Designing a minibinder for a Lachnospiraceae DUF3887 protein

A phenylalanine on a strand of the target, a DUF3887 domain-containing protein from Lachnospiraceae, offers its backbone for pairing with a binder strand. Around it lie hydrophobic helix surfaces and loops, with a few charged side chains. All structures and outcomes here are computed rather than measured, with each effect judged by comparing predicted interfaces.

Target sequence: MKKKMIRMMTGMCILAGLLFGCAGSQRLSDNFDEAEVKEAAKNIIVTLNSGEVEALVDEQWNAVMKGAVDSEMLEDQILPIVEELGEFEGFDKEAVTGSKDPDTEQEFAVAVIKAKYEKRKAQFTISFDEDMKVAGFFIK

Starting 89-residue binder: NLYNFNYSKLRGSLERLIKAVKKLGGLELAYNKKKDIYFFIIKVKGSPEVYIFSSSNLNSVLEKLFKVLQEIVRPHMGEEVLKEILKPQ

The binder's third strand pairs with the target through backbone hydrogen bonds, from Val50 to target Ile139 and from Ile52 to target Phe137. Its second strand and second helix supply flanking contacts. Each round mutates the baseline, meaning the best binder so far.

1. May I ask whether Ile18Met with Leu29Val reduces the binder's predicted hold on the target? Yes, the modelled hold is reduced, and the start remains the baseline. Neither position, in the first helix and first strand respectively, has a steady target contact beforehand. The variant cannot be placed reliably, so contacts offer no explanation.

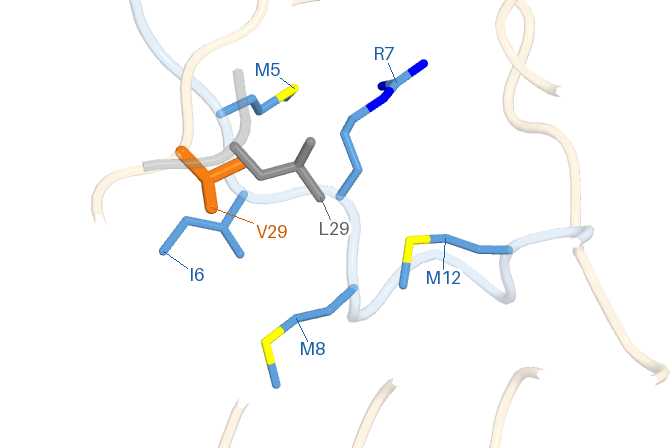
Leu29Val is overlaid on the baseline pose, with the old side chain gray, the new one orange, and target residues including Ile6, Met8 and Met12 blue. Only one of the repeated predictions is pictured each time, with dashes for its possible hydrogen bonds; a bond that most other predictions lack is treated as absent in the text.

2. Weaker or stronger: the binder with Leu29Val, Ile52Leu and Phe66Met? Weaker, by prediction, so the mutations are dropped. Only Ile52 steadily touches the target beforehand, against its Met65 and Ile78, and the variant's pose is uncertain. Leucine's different branching may fit poorly there, but that mutation is not tested alone.

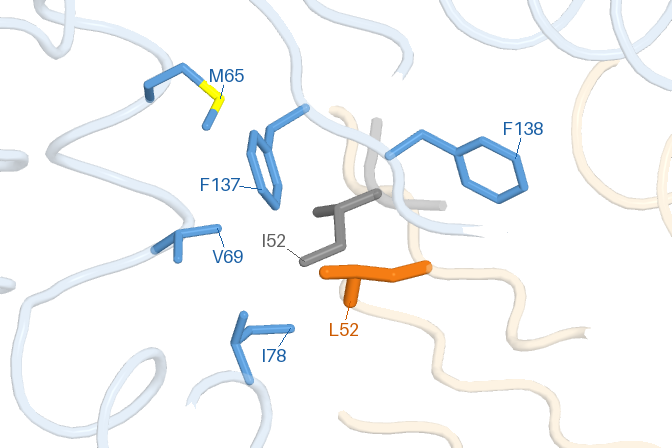
Ile52Leu is shown with target Met65, Ile78 and Phe137.

3. Is combining Asn1Phe, Arg11Gln and Ile18Tyr harmful or helpful? Harmful, the prediction suggests, and the baseline stands. The binder's terminal Asn1 only grazes target Pro102, and the first-helix positions make no lasting contact. No dependable pose emerges to reveal the cause.

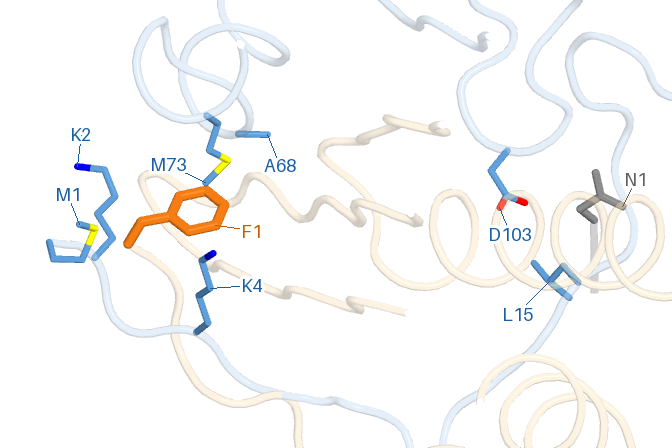
Asn1Phe is overlaid on the baseline pose, with target residues including Met1, Lys2 and Asp103.

4. Does the binder bind better with Leu14Val? No, it is predicted to bind worse, so Leu14 stays. This first-helix residue has no steady target contact, and the variant has no trustworthy placement. Valine suits helices less well than leucine, so the cost may lie in the binder's own fold.

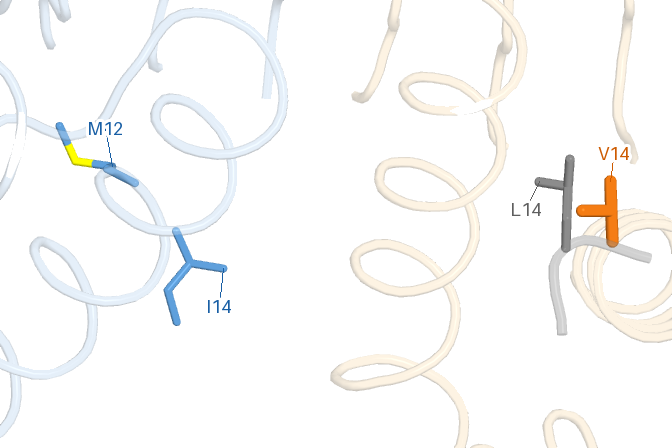
Leu14Val is shown with target Met12 and Ile14.

5. Do Tyr38Gln, Ser55Leu and Glu63Ser loosen the binder's hold? Yes, the computed hold is looser, and none is kept. Beforehand, Tyr38 in the second strand has no regular partner, Ser55 in the third brushes target Val64, and helical Glu63 sits near the like charge of target Asp103. Removing that repulsion might seem useful, but the combined variant cannot be positioned with confidence.

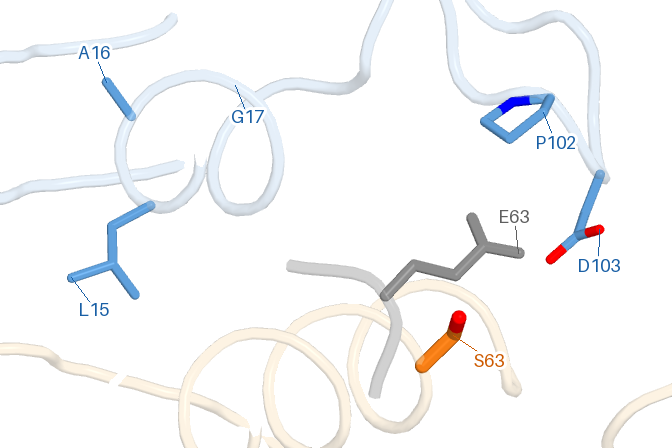
Glu63Ser is shown with target Pro102 and Asp103.

6. Weaker or stronger: the binder with Ser54Ala? Far stronger in the prediction, and it becomes the baseline. The third-strand serine lightly touches target Val64, Met65, Ala68 and Ala135. Alanine grazes the same residues except Met65, and the pose shifts. These nonpolar surroundings probably suit a methyl group better than a hydroxyl needing a hydrogen-bond partner.

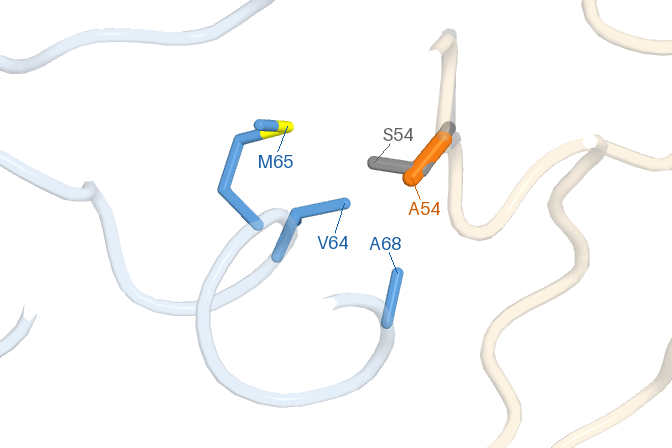
Ser54Ala is shown with target Val64, Met65 and Ala68.

7. Is Lys43Ile harmful or helpful? Helpful, as modelled, and it is carried forward. In the second strand, lysine hydrogen-bonds to target Gln77 and leans on target Ile81. Isoleucine gives up the bond and rests against both, suggesting that compact nonpolar packing is worth more on this target helix.

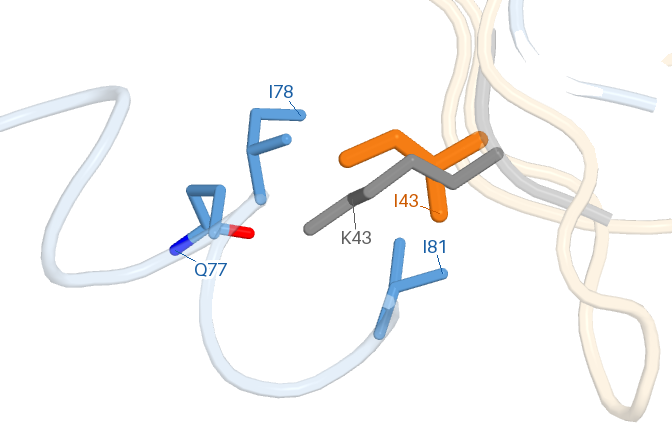
Lys43Ile is shown with target Gln77, Ile78 and Ile81.

8. Does the binder bind better with Ala54Leu? No, predicted binding is far worse, and alanine stays. Ala54 sits against target Val64, whereas the leucine variant has no reliable pose. Both side chains are nonpolar, so excess bulk is the likely problem.

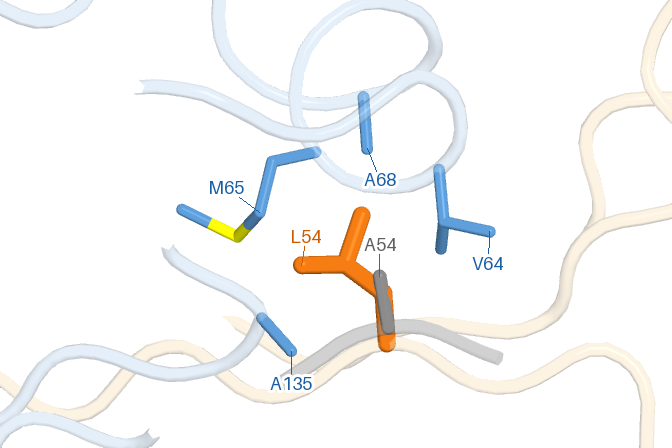
Ala54Leu is shown with target Val64, Met65, Ala68 and Ala135.

9. If I may ask, does Phe39Val reduce the binder's hold? Yes, the predicted hold falls sharply, and Phe39 stays. Either second-strand side chain contacts target Ala68. However, binder Ile52 loses target Val69 and binder Ala54 loses target Val64, while binder Ile37 gains target Gly67. In this baseline, the ring may support neighboring packing.

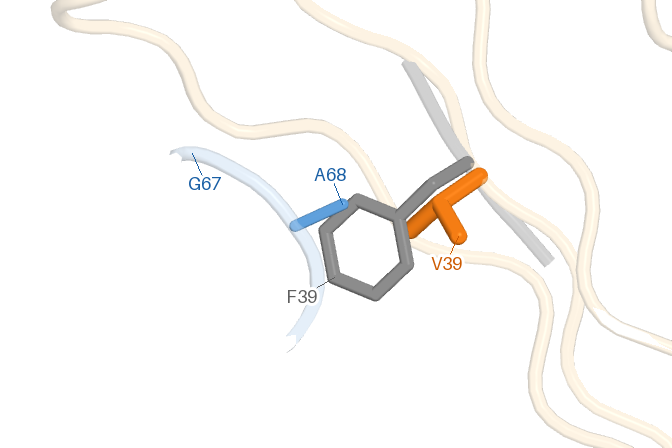
Phe39Val is shown with target Gly67 and Ala68.

10. Weaker or stronger: the binder with Val50Met, Lys64Gln and Glu71Val? Much weaker, as computed, so the baseline holds. Met50 keeps valine's contacts and adds target Ile81, Phe137 and Phe138. In the second helix, Gln64 keeps target Phe20 and adds Met12 and Leu19, while position 71 trades target Leu18 for Leu19. The pose shifts, and binder Glu49 gains a salt bridge to target Lys140. Added contacts need not mean a better fit, and no single mutation can be blamed.

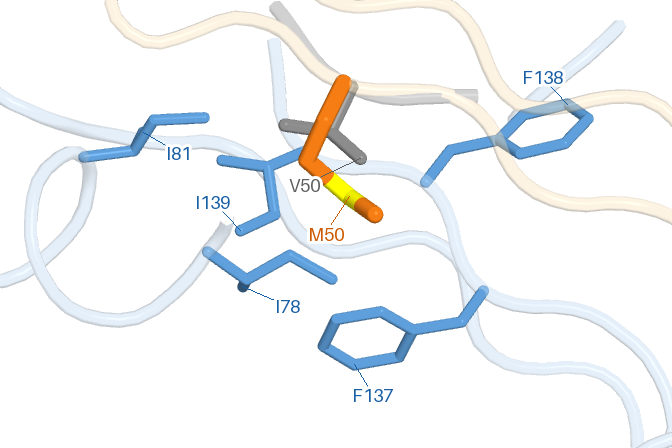
Val50Met is shown with target Ile78, Ile81, Phe137, Phe138 and Ile139.

11. Is Lys64Val with Pro75Asp harmful or helpful? Helpful, by prediction, and both second-helix mutations join the baseline. Valine keeps lysine's contact with target Phe20, while Asp75 forms a salt bridge to target Lys140 where proline had no steady partner. Binder Phe53, Ser60 and Lys67 also gain contacts with target Leu19, Phe20 and Leu18, respectively. Charge pairing, nonpolar packing and removing a helical proline could each contribute.

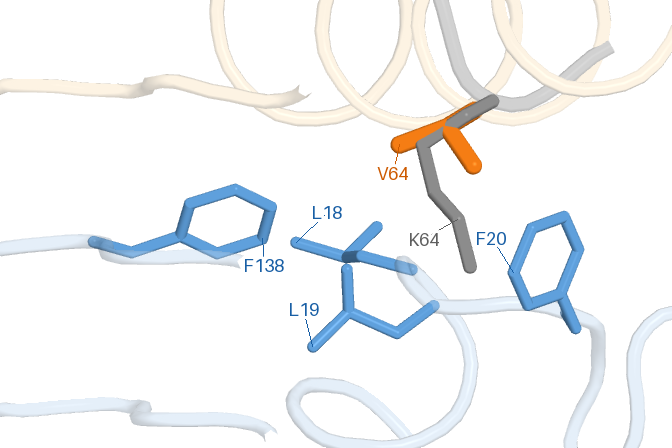
Lys64Val is shown with target Leu18, Leu19, Phe20 and Phe138.

12. Does the binder bind better with Glu63Met? No, modelled binding is about the same, and Glu63 remains. Methionine removes the like charge near target Asp103 and lies against target Phe20 and Pro102. The repulsion may cost little, although the contacts do not explain why the new packing brings no gain.

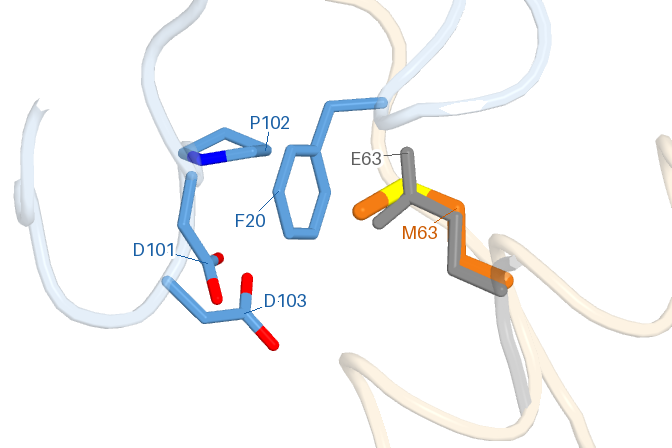
Glu63Met is shown with target Phe20, Pro102 and Asp103.

13. Do Asn32Arg, Phe53Tyr and Ser56Arg loosen the binder's hold? No, the predicted hold becomes firmer, and all are kept. In the first strand, Arg32 retains the hydrogen bond to target Gly67's backbone and also bonds to Ala68's. Third-strand Tyr53 stays on target Leu19 and Phe20, and loop residue Arg56 rests on target Val64, which serine only grazed. Binder Ile37 gains target Gly67 and binder Lys67 bonds to target Gly17's backbone, while binder Ile52 loses target Val69. Arginine's reach may help, but the credit belongs to the set.

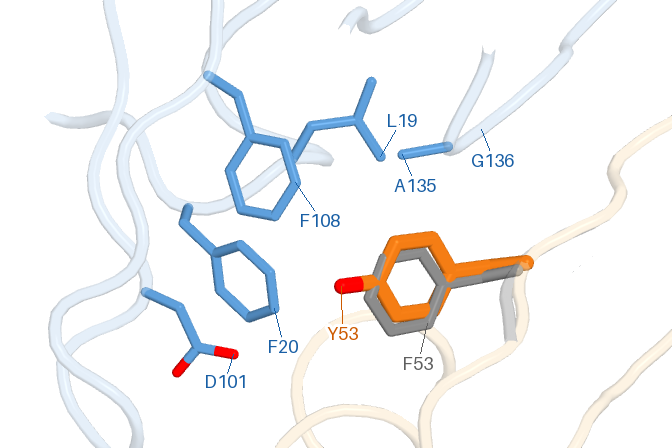
Phe53Tyr is shown with target Leu19, Phe20, Asp101 and Phe108.

14. Weaker or stronger: the binder with Ile43Lys and Glu49His? Far weaker in the prediction, and neither is kept. Lys43 adds hydrogen bonds to target Gln77 and contact with target Ile81. Third-strand His49 still touches target Lys140, but without glutamate's complementary charge. Binder Arg32 loses its bonds to the target backbone and Val50 its packing against target Ile139, though Ile52 gains target Ile78. The result agrees with round 7, but either mutation could contribute.

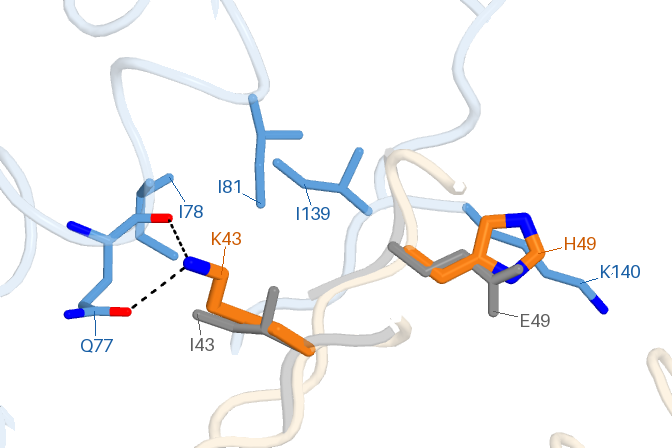
Ile43Lys and Glu49His are shown with target Gln77, Ile81 and Lys140.

15. Is Asn1Ser with Ala54Glu harmful or helpful? Very harmful, as computed, so the baseline is unchanged. Position 1 has no steady contact either way. Glu54 keeps target Val64 and reaches Met65, while binder Arg32 loses its bond to target Ala68, Ile37 loses target Gly67, and the binder's Pro48 loop rearranges its contacts. A larger, charged group in this nonpolar spot is the likely cause, though it is not isolated.

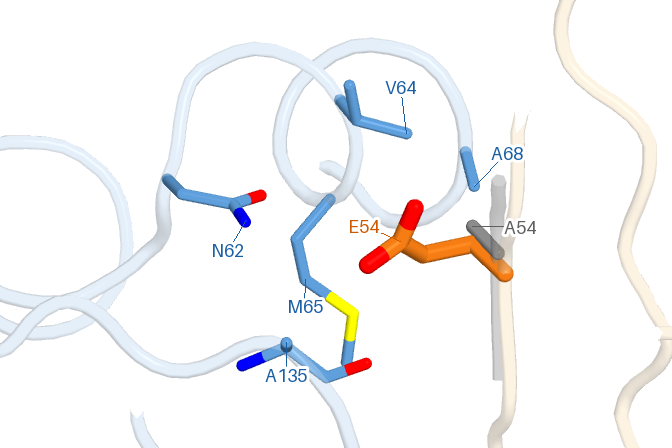
Ala54Glu is shown with target Val64, Met65, Ala68 and Ala135.

16. Does the present baseline bind better with Phe39Val? No, predicted binding is about the same, and Phe39 is retained. Valine again preserves contact with target Ala68, which binder Ile37 also gains. Binder Arg32 and Lys67 lose their bonds to target Gly67 and Gly17, respectively. Unlike in round 9, Ala54 keeps its packing, so the ring's importance seems to depend on the surrounding design.

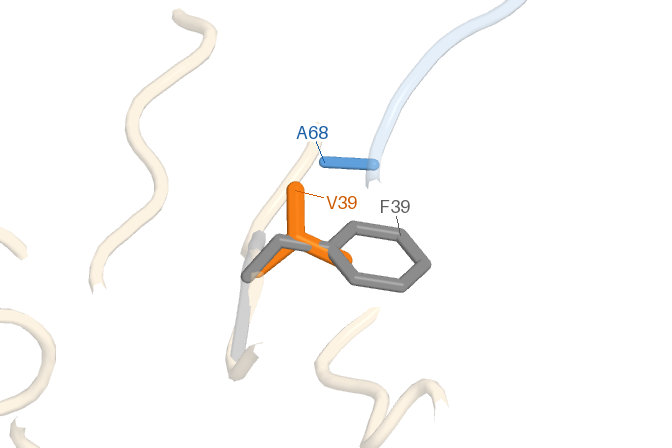
Phe39Val is shown with target Ala68.

17. May I ask whether Ser60Asp reduces the binder's hold? Yes, the modelled hold is greatly reduced, and Ser60 stays. This second-helix serine touches target Phe20 and hydrogen-bonds to target Asp101, whereas aspartate merely brushes target Met12. The pose shifts, parting binder Tyr53 from target Leu19 and binder Arg56 from target Val64, despite some new contacts elsewhere. Repulsion from target Asp101 probably replaces the hydrogen bond.

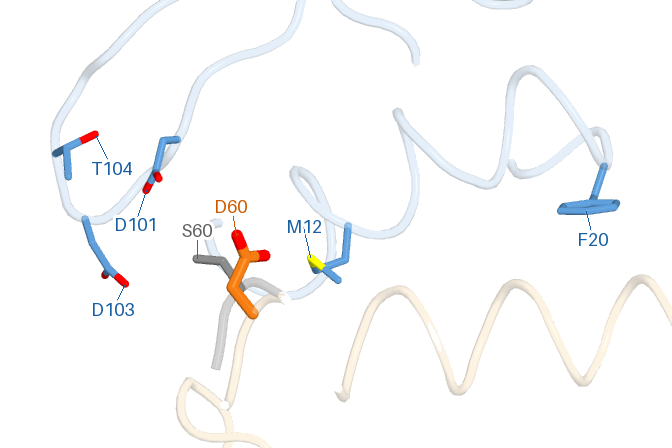
Ser60Asp is shown with target Met12, Phe20, Asp101 and Asp103.

The best design comes from round 13 and is predicted to bind far better than the start, with a confidently modelled interface. It carries Asn32Arg, Lys43Ile, Phe53Tyr, Ser54Ala, Ser56Arg, Lys64Val and Pro75Asp.

Final sequence: NLYNFNYSKLRGSLERLIKAVKKLGGLELAYRKKKDIYFFIIIVKGSPEVYIYASRNLNSVLEVLFKVLQEIVRDHMGEEVLKEILKPQ

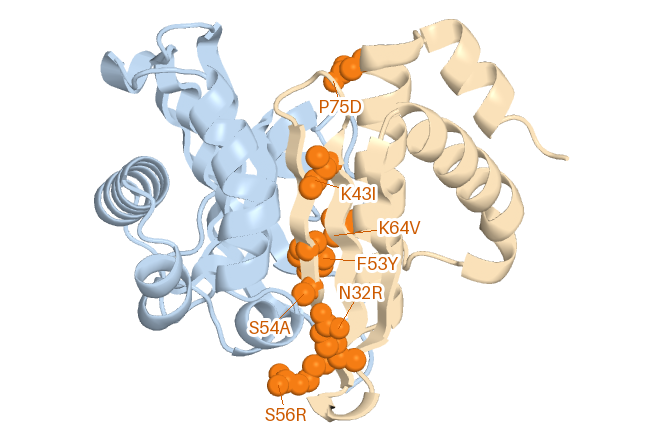
The final complex shows the target in pale blue and the binder in pale orange, with side chains that differ from the start as orange spheres.

The predictions favor a binder that pairs Val50 and Ile52 with target Ile139 and Phe137, flanked by nonpolar packing. The clearest side-chain preferences are a small, nonpolar alanine at 54 against target Val64, isoleucine over lysine at 43, and a hydrogen-bonding serine at 60 facing target Asp101. Favored only in combinations are binder arginines at 32 and 56, tyrosine at 53 and valine at 64 against target Phe20, and aspartate at 75 beside target Lys140. The predictions argue against bulk or polarity at 54 and negative charge at 60, while shrinking Phe39, or even Leu14 with no steady target contact, carries a risk.